The target is large ribosomal subunit protein bL21 from the FCB group of bacteria.

Target sequence: MYAIIKTGGTQFRVEQGMKLLVPHLAGEEGASHVFEDVLLVAKDDKVVVGHPFIEGIQVSAKIIEQSKGAKVVIFKRKRRKGYQRKTGHRQLQTWVQIEKIAKV

Starting antibody Fv, with each chain numbered sequentially: VH: QVQLTESGPGLVAPSQSLSITCTVSGFAVTRANIHWVRQPPGKGLEWLVVIGPRGRTKYNSALKSRLSISKDNSKSQVFLKMNSLQTDDTAMYYCARDPTMEYWGQGTTLTVSS VL: DIELTQSPATLSVTPGDSVSLSCRASQSIDDDLHWYQQKSHESPRLLIKYSNLLESGIPSRFSGSGSGTDFTLSINSVETEDFGMYFCQQTYVKPETFGGGTKLEIK

All structures and binding effects described here are predicted by computation, and none has been measured in a laboratory.

## Design 1: Light 52

Light Asn52→Ser, in CDR-L2, leaves predicted binding about the same. Neither side chain makes a lasting contact with the target, which probably explains why one small polar residue can replace the other. The starting antibody remains the parent sequence, on which the next design is built.

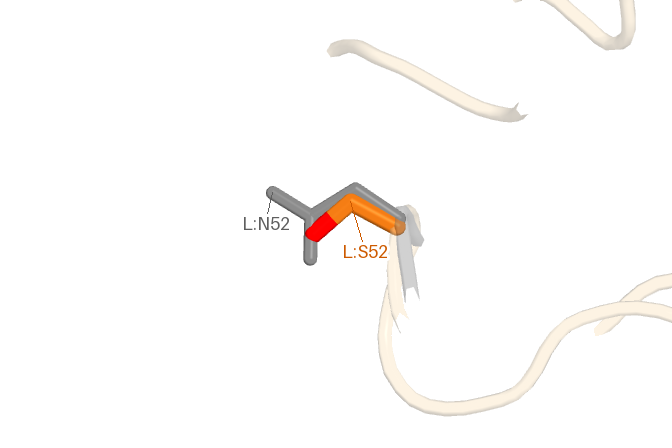
Light Asn52→Ser is shown with the old side chain gray and the new one orange; target residues, blue in other close-ups, are too distant to appear. The close-ups each come from a single predicted structure, whose polar contacts are dashed; the text goes by what most predictions agree on, which may be fewer bonds.

## Design 2: Heavy 56

With heavy Arg56→Gly, in CDR-H2, the antibody is predicted to bind more weakly. The arginine lies against target Glu55 and Gly56 and hydrogen-bonds to the backbone of target Val104. Glycine has no side chain to do either job. Heavy Lys58 picks up a bond to the same backbone, so the lost packing is the likelier cost. The parent sequence is kept.

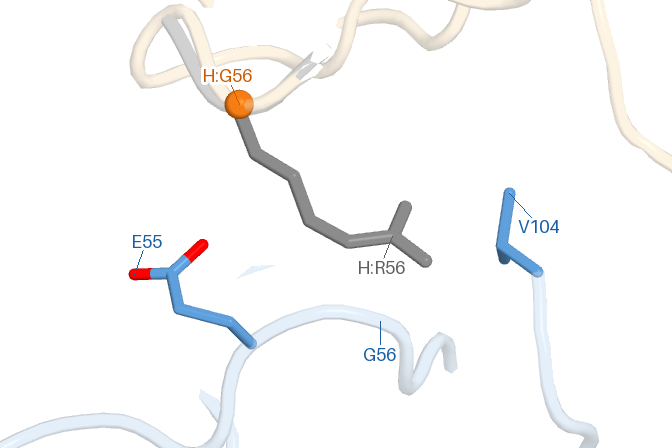
Heavy Arg56→Gly is shown with target Glu55, Gly56 and Val104.

## Design 3: Light 56

Light Ser56→Asp, in CDR-L2, is expected to hurt binding and is not retained. It trades a hydrogen bond to the backbone of target Gly30 for a salt bridge with target Lys62. A new ion pair need not be a net gain: charged groups are costly to draw out of water, and this one may not repay that cost.

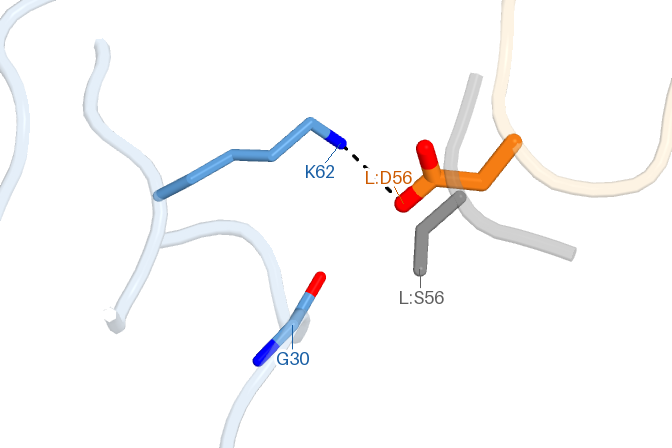
Light Ser56→Asp is shown with target Gly30 and Lys62.

## Design 4: Heavy 54

Heavy Arg54→Asp, in CDR-H2, is predicted to bind far worse. The arginine spans acidic loops of the target, forming salt bridges with Asp37 and Glu55, hydrogen-bonding to the Glu36 backbone and resting on Phe53. The mutant cannot be placed reliably on the target, so its contacts are unknown. Repulsion between the new carboxylate and this acidic patch is a reasonable inference. Arginine stays.

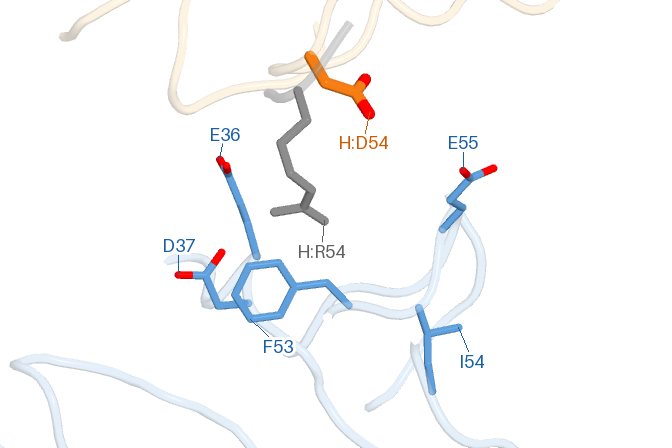
Heavy Arg54→Asp appears with target Glu36, Asp37, Phe53, Ile54 and Glu55.

## Design 5: Light 55

Light Glu55→Tyr, in CDR-L2, makes no appreciable difference in silico. Both residues only graze target Ser32, so the change in charge and bulk apparently has little to act on. Some heavy-chain contacts with target Glu36 disappear while heavy Arg54 settles against target Glu55. The parent sequence is unchanged.

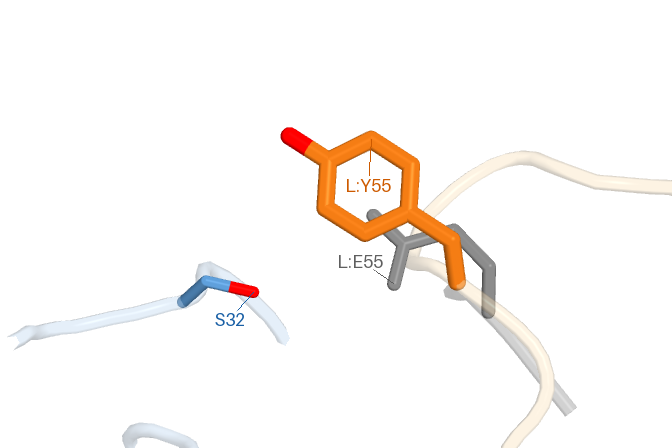
Light Glu55→Tyr is shown beside target Ser32.

## Design 6: Heavy 52, 56 and 98

With heavy Gly52→Thr/Arg56→Tyr/Asp98→Gln, the modelled interface improves. In CDR-H2, where Gly52 has no stable partner, threonine hydrogen-bonds to target Glu36 and leans on target Val104, a setting suited to a side chain with both a hydroxyl and a methyl group. Heavy Tyr56 gives up the arginine's backbone hydrogen bond but lies against target Glu55, Gly56 and Val104. In CDR-H3, residue 98 exchanges marginal contact with target Gln58 and Val104 for marginal contact with Val34.

The antibody also shifts on the target. Heavy Arg54 loses its salt bridge to target Glu55 and now bonds to target Glu36 through its own backbone. No single mutation can be given the credit, and all three enter the parent sequence.

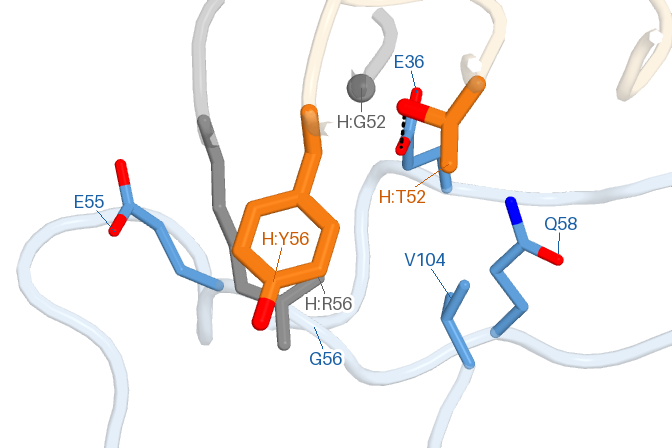
Heavy Arg56→Tyr and Gly52→Thr are shown with target Glu36, Glu55, Gly56, Gln58 and Val104.

## Design 7: Heavy 33, 56 and 100

Heavy Asn33→Thr/Tyr56→Phe/Thr100→Ile underperforms the new parent sequence in silico. In CDR-H1, Thr33 keeps the hydrogen bond to target Gln58 and adds one to target Glu36, but the antibody moves and heavy Thr52 loses its bond to that glutamate. Heavy Phe56, lacking the hydroxyl, still covers target Glu55 and Gly56 but no longer Val104. In CDR-H3, Ile100 loses the threonine's faint contact with target Ser32. Any of these changes could contribute, and none is kept.

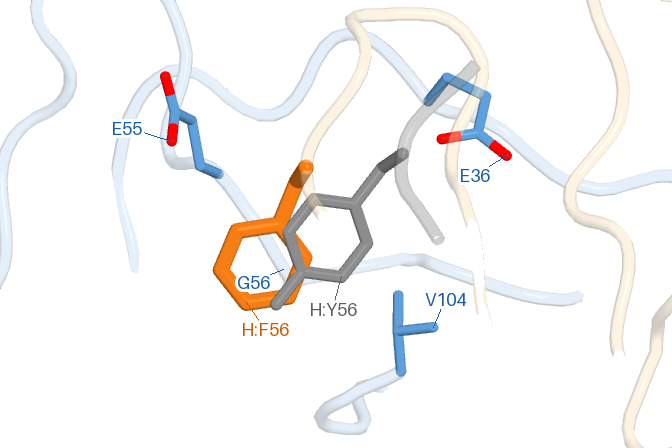
Heavy Tyr56→Phe is shown with target Glu36, Glu55, Gly56 and Val104.

## Design 8: Heavy 33

Heavy Asn33→Asp is predicted to bind much more weakly. The hydrogen bond to target Gln58 survives, but a negative charge now sits close to target Glu36, and heavy Tyr56 comes away from target Val104. Because asparagine and aspartate are nearly the same shape, charge repulsion is the likely cause. The neutral amide is retained.

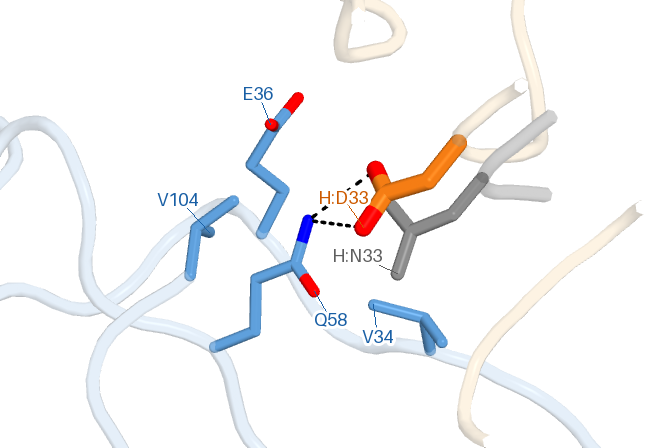
Heavy Asn33→Asp appears among target Val34, Glu36, Gln58 and Val104.

## Design 9: Heavy 58

Heavy Lys58→Arg, in CDR-H2, is predicted to bind about as well as the parent sequence. Lysine only brushes target Val104, whereas arginine hydrogen-bonds to its backbone. The added bond brings no evident benefit, perhaps because it merely replaces a bond to water. The mutation is not carried forward.

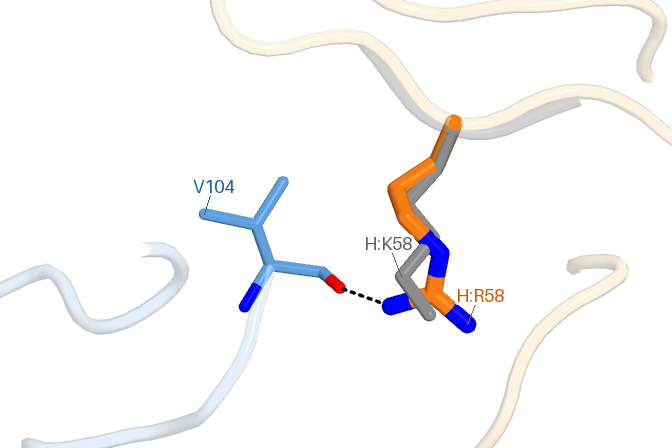
Heavy Lys58→Arg is shown beside target Val104.

## Design 10: Heavy 31, 56 and 97

On introducing heavy Arg31→Lys/Tyr56→Arg/Arg97→His, the modelled interface deteriorates sharply. Residue 31, in CDR-H1, is peripheral with either side chain. Heavy Arg56 forms a salt bridge with target Glu55 but lacks the tyrosine's packing against Gly56 and Val104. In CDR-H3, His97 loses the arginine's hydrogen bond to the backbone of target Ser32.

Heavy Glu102 also releases that backbone and lies near the like-charged target Glu99, while light Lys49 approaches target Lys62. Lost packing, lost bonds and repulsion may all contribute, and the individual mutations cannot be separated. The parent sequence stands.

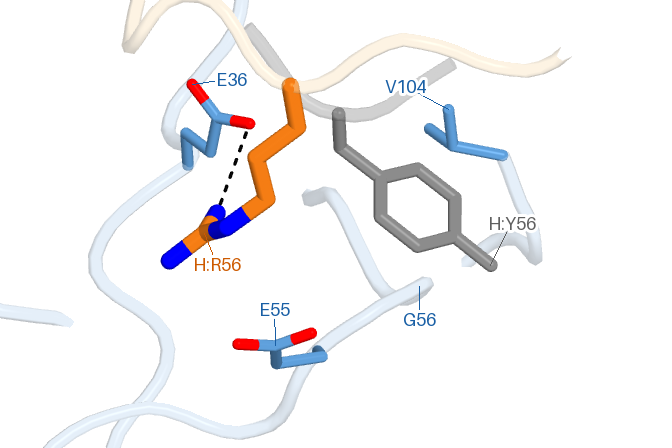
Heavy Tyr56→Arg is shown with target Glu36, Glu55, Gly56 and Val104.

## Design 11: Heavy 103

Heavy Tyr103→Phe, at the end of CDR-H3, is expected to be neutral. Neither ring engages the target consistently, so the hydroxyl appears dispensable. Elsewhere, light Lys94 gains a hydrogen bond to the backbone of target Val104, without evident advantage. Tyrosine remains.

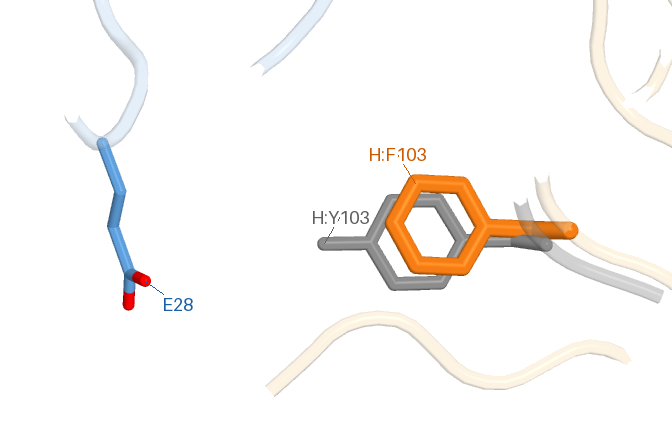
Heavy Tyr103→Phe is shown with target Glu28.

## Design 12: Heavy 52 and 102, light 53

The combination heavy Thr52→Ile/heavy Glu102→Thr/light Leu53→Gly is predicted to bind far worse and is discarded. No dependable model of the complex emerges, so only the old contacts offer clues. Isoleucine lacks the hydroxyl with which heavy Thr52 can bond to target Glu36. Threonine is shorter than heavy Glu102, which reaches from CDR-H3 to target Ser32. Glycine removes a glancing contact with target Glu99 and may loosen CDR-L2. Which change matters most is unresolved.

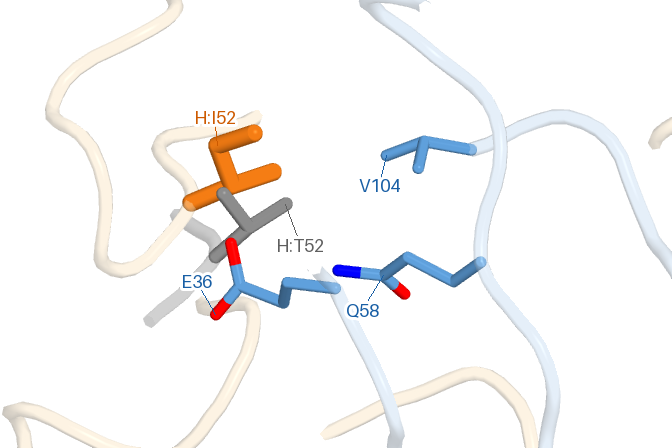
Heavy Thr52→Ile is shown with target Glu36, Gln58 and Val104.

## Design 13: Arginine at heavy 102

Heavy Glu102→Arg underperforms by a wide margin in silico. Glutamate hydrogen-bonds to both the side chain and the backbone of target Ser32, while arginine bonds instead to the backbone of target Gly30. Replacing a negative hydrogen-bond acceptor with a long, positive donor appears to suit this strand poorly, even though heavy Pro99 gains packing against target Ser32 and Ser60. The parent sequence is kept.

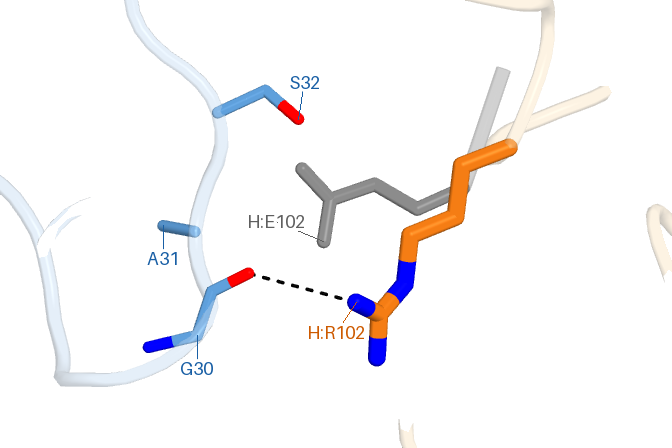
Heavy Glu102→Arg is shown with target Gly30, Ala31 and Ser32.

## Design 14: Aspartate at heavy 102

Heavy Glu102→Asp is predicted to bind more tightly. Aspartate keeps the charge and the hydrogen bond to the side chain of target Ser32, but gives up the backbone bond. Heavy Gln98 now bonds to that serine and light Ser56 to the backbone of target Gly30, while light Tyr50 loses a bond to target Ser60. The shorter acid may let neighbouring residues settle against the strand. It joins the parent sequence.

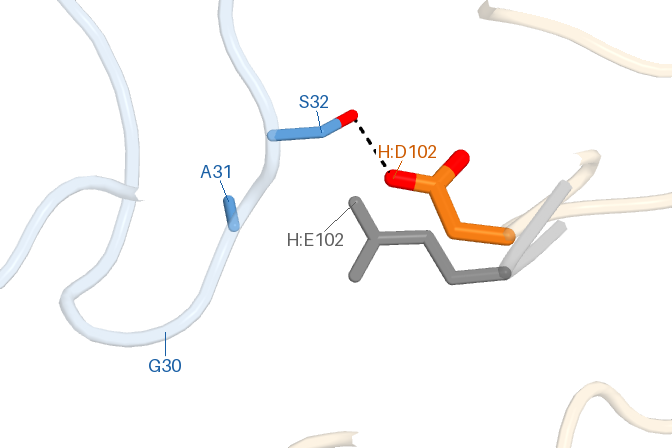
Heavy Glu102→Asp is shown with target Gly30, Ala31 and Ser32.

## Design 15: Heavy 31

Heavy Arg31→Asp, in CDR-H1, is expected to help binding and is retained. Although the arginine pairs with target Glu36 in the starting antibody, in the parent sequence it only skims target Leu25, His33 and Val34. Aspartate makes no persistent contact, and hydrogen bonds from heavy Gln98 and Asp102 to target Ser32, and from light Ser56 to target Gly30, are lost. The contacts do not explain the improvement.

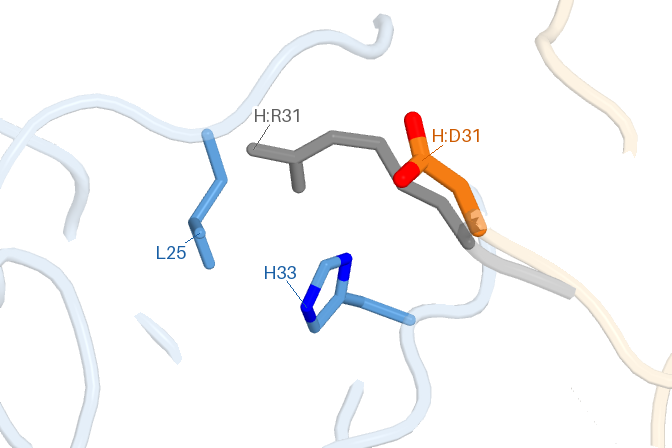
Heavy Arg31→Asp is shown with target Leu25 and His33.

## What the target asks of a binder

The best design overall is design 15, carrying heavy Arg31→Asp/Gly52→Thr/Arg56→Tyr/Asp98→Gln/Glu102→Asp and an unchanged light chain. It is predicted to bind far better than the starting antibody, and its interface is modelled with confidence.

Final sequence: VH: QVQLTESGPGLVAPSQSLSITCTVSGFAVTDANIHWVRQPPGKGLEWLVVITPRGYTKYNSALKSRLSISKDNSKSQVFLKMNSLQTDDTAMYYCARQPTMDYWGQGTTLTVSS VL: DIELTQSPATLSVTPGDSVSLSCRASQSIDDDLHWYQQKSHESPRLLIKYSNLLESGIPSRFSGSGSGTDFTLSINSVETEDFGMYFCQQTYVKPETFGGGTKLEIK

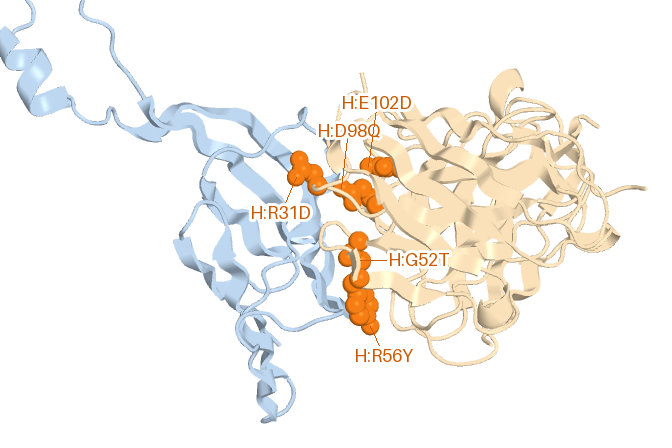
The whole final complex is shown with the target pale blue, the antibody pale orange and the mutated side chains as orange spheres.

Against the target's acidic loops, the predictions favor arginine at heavy 54, pairing with target Asp37 and resting on Glu36 and Phe53. They favor neutral asparagine at heavy 33, bonded to target Gln58. Threonine at heavy 52 matches target Glu36 and Val104, and tyrosine at heavy 56 covers target Glu55, Gly56 and Val104, although the support for both comes from combined mutations.

Near the strand bearing target Ser32, the predictions favor a short acid at heavy 102, while heavy Gln98 bonds to the serine's backbone and heavy Pro99 meets target Val34. In the final model, light Asp30, Asp31 and Asp32 pair with target Lys100, light Lys49 pairs with target Glu99, and light Tyr50 lies against both target residues. These light positions are untested by mutation.

The predictions argue against aspartate at heavy 33, heavy 54 or light 56, glycine at heavy 56, and arginine at heavy 102. Aspartate is nonetheless preferred to arginine at peripheral heavy 31. Charge is therefore best judged site by site, and an added hydrogen bond or salt bridge does not by itself ensure better predicted binding.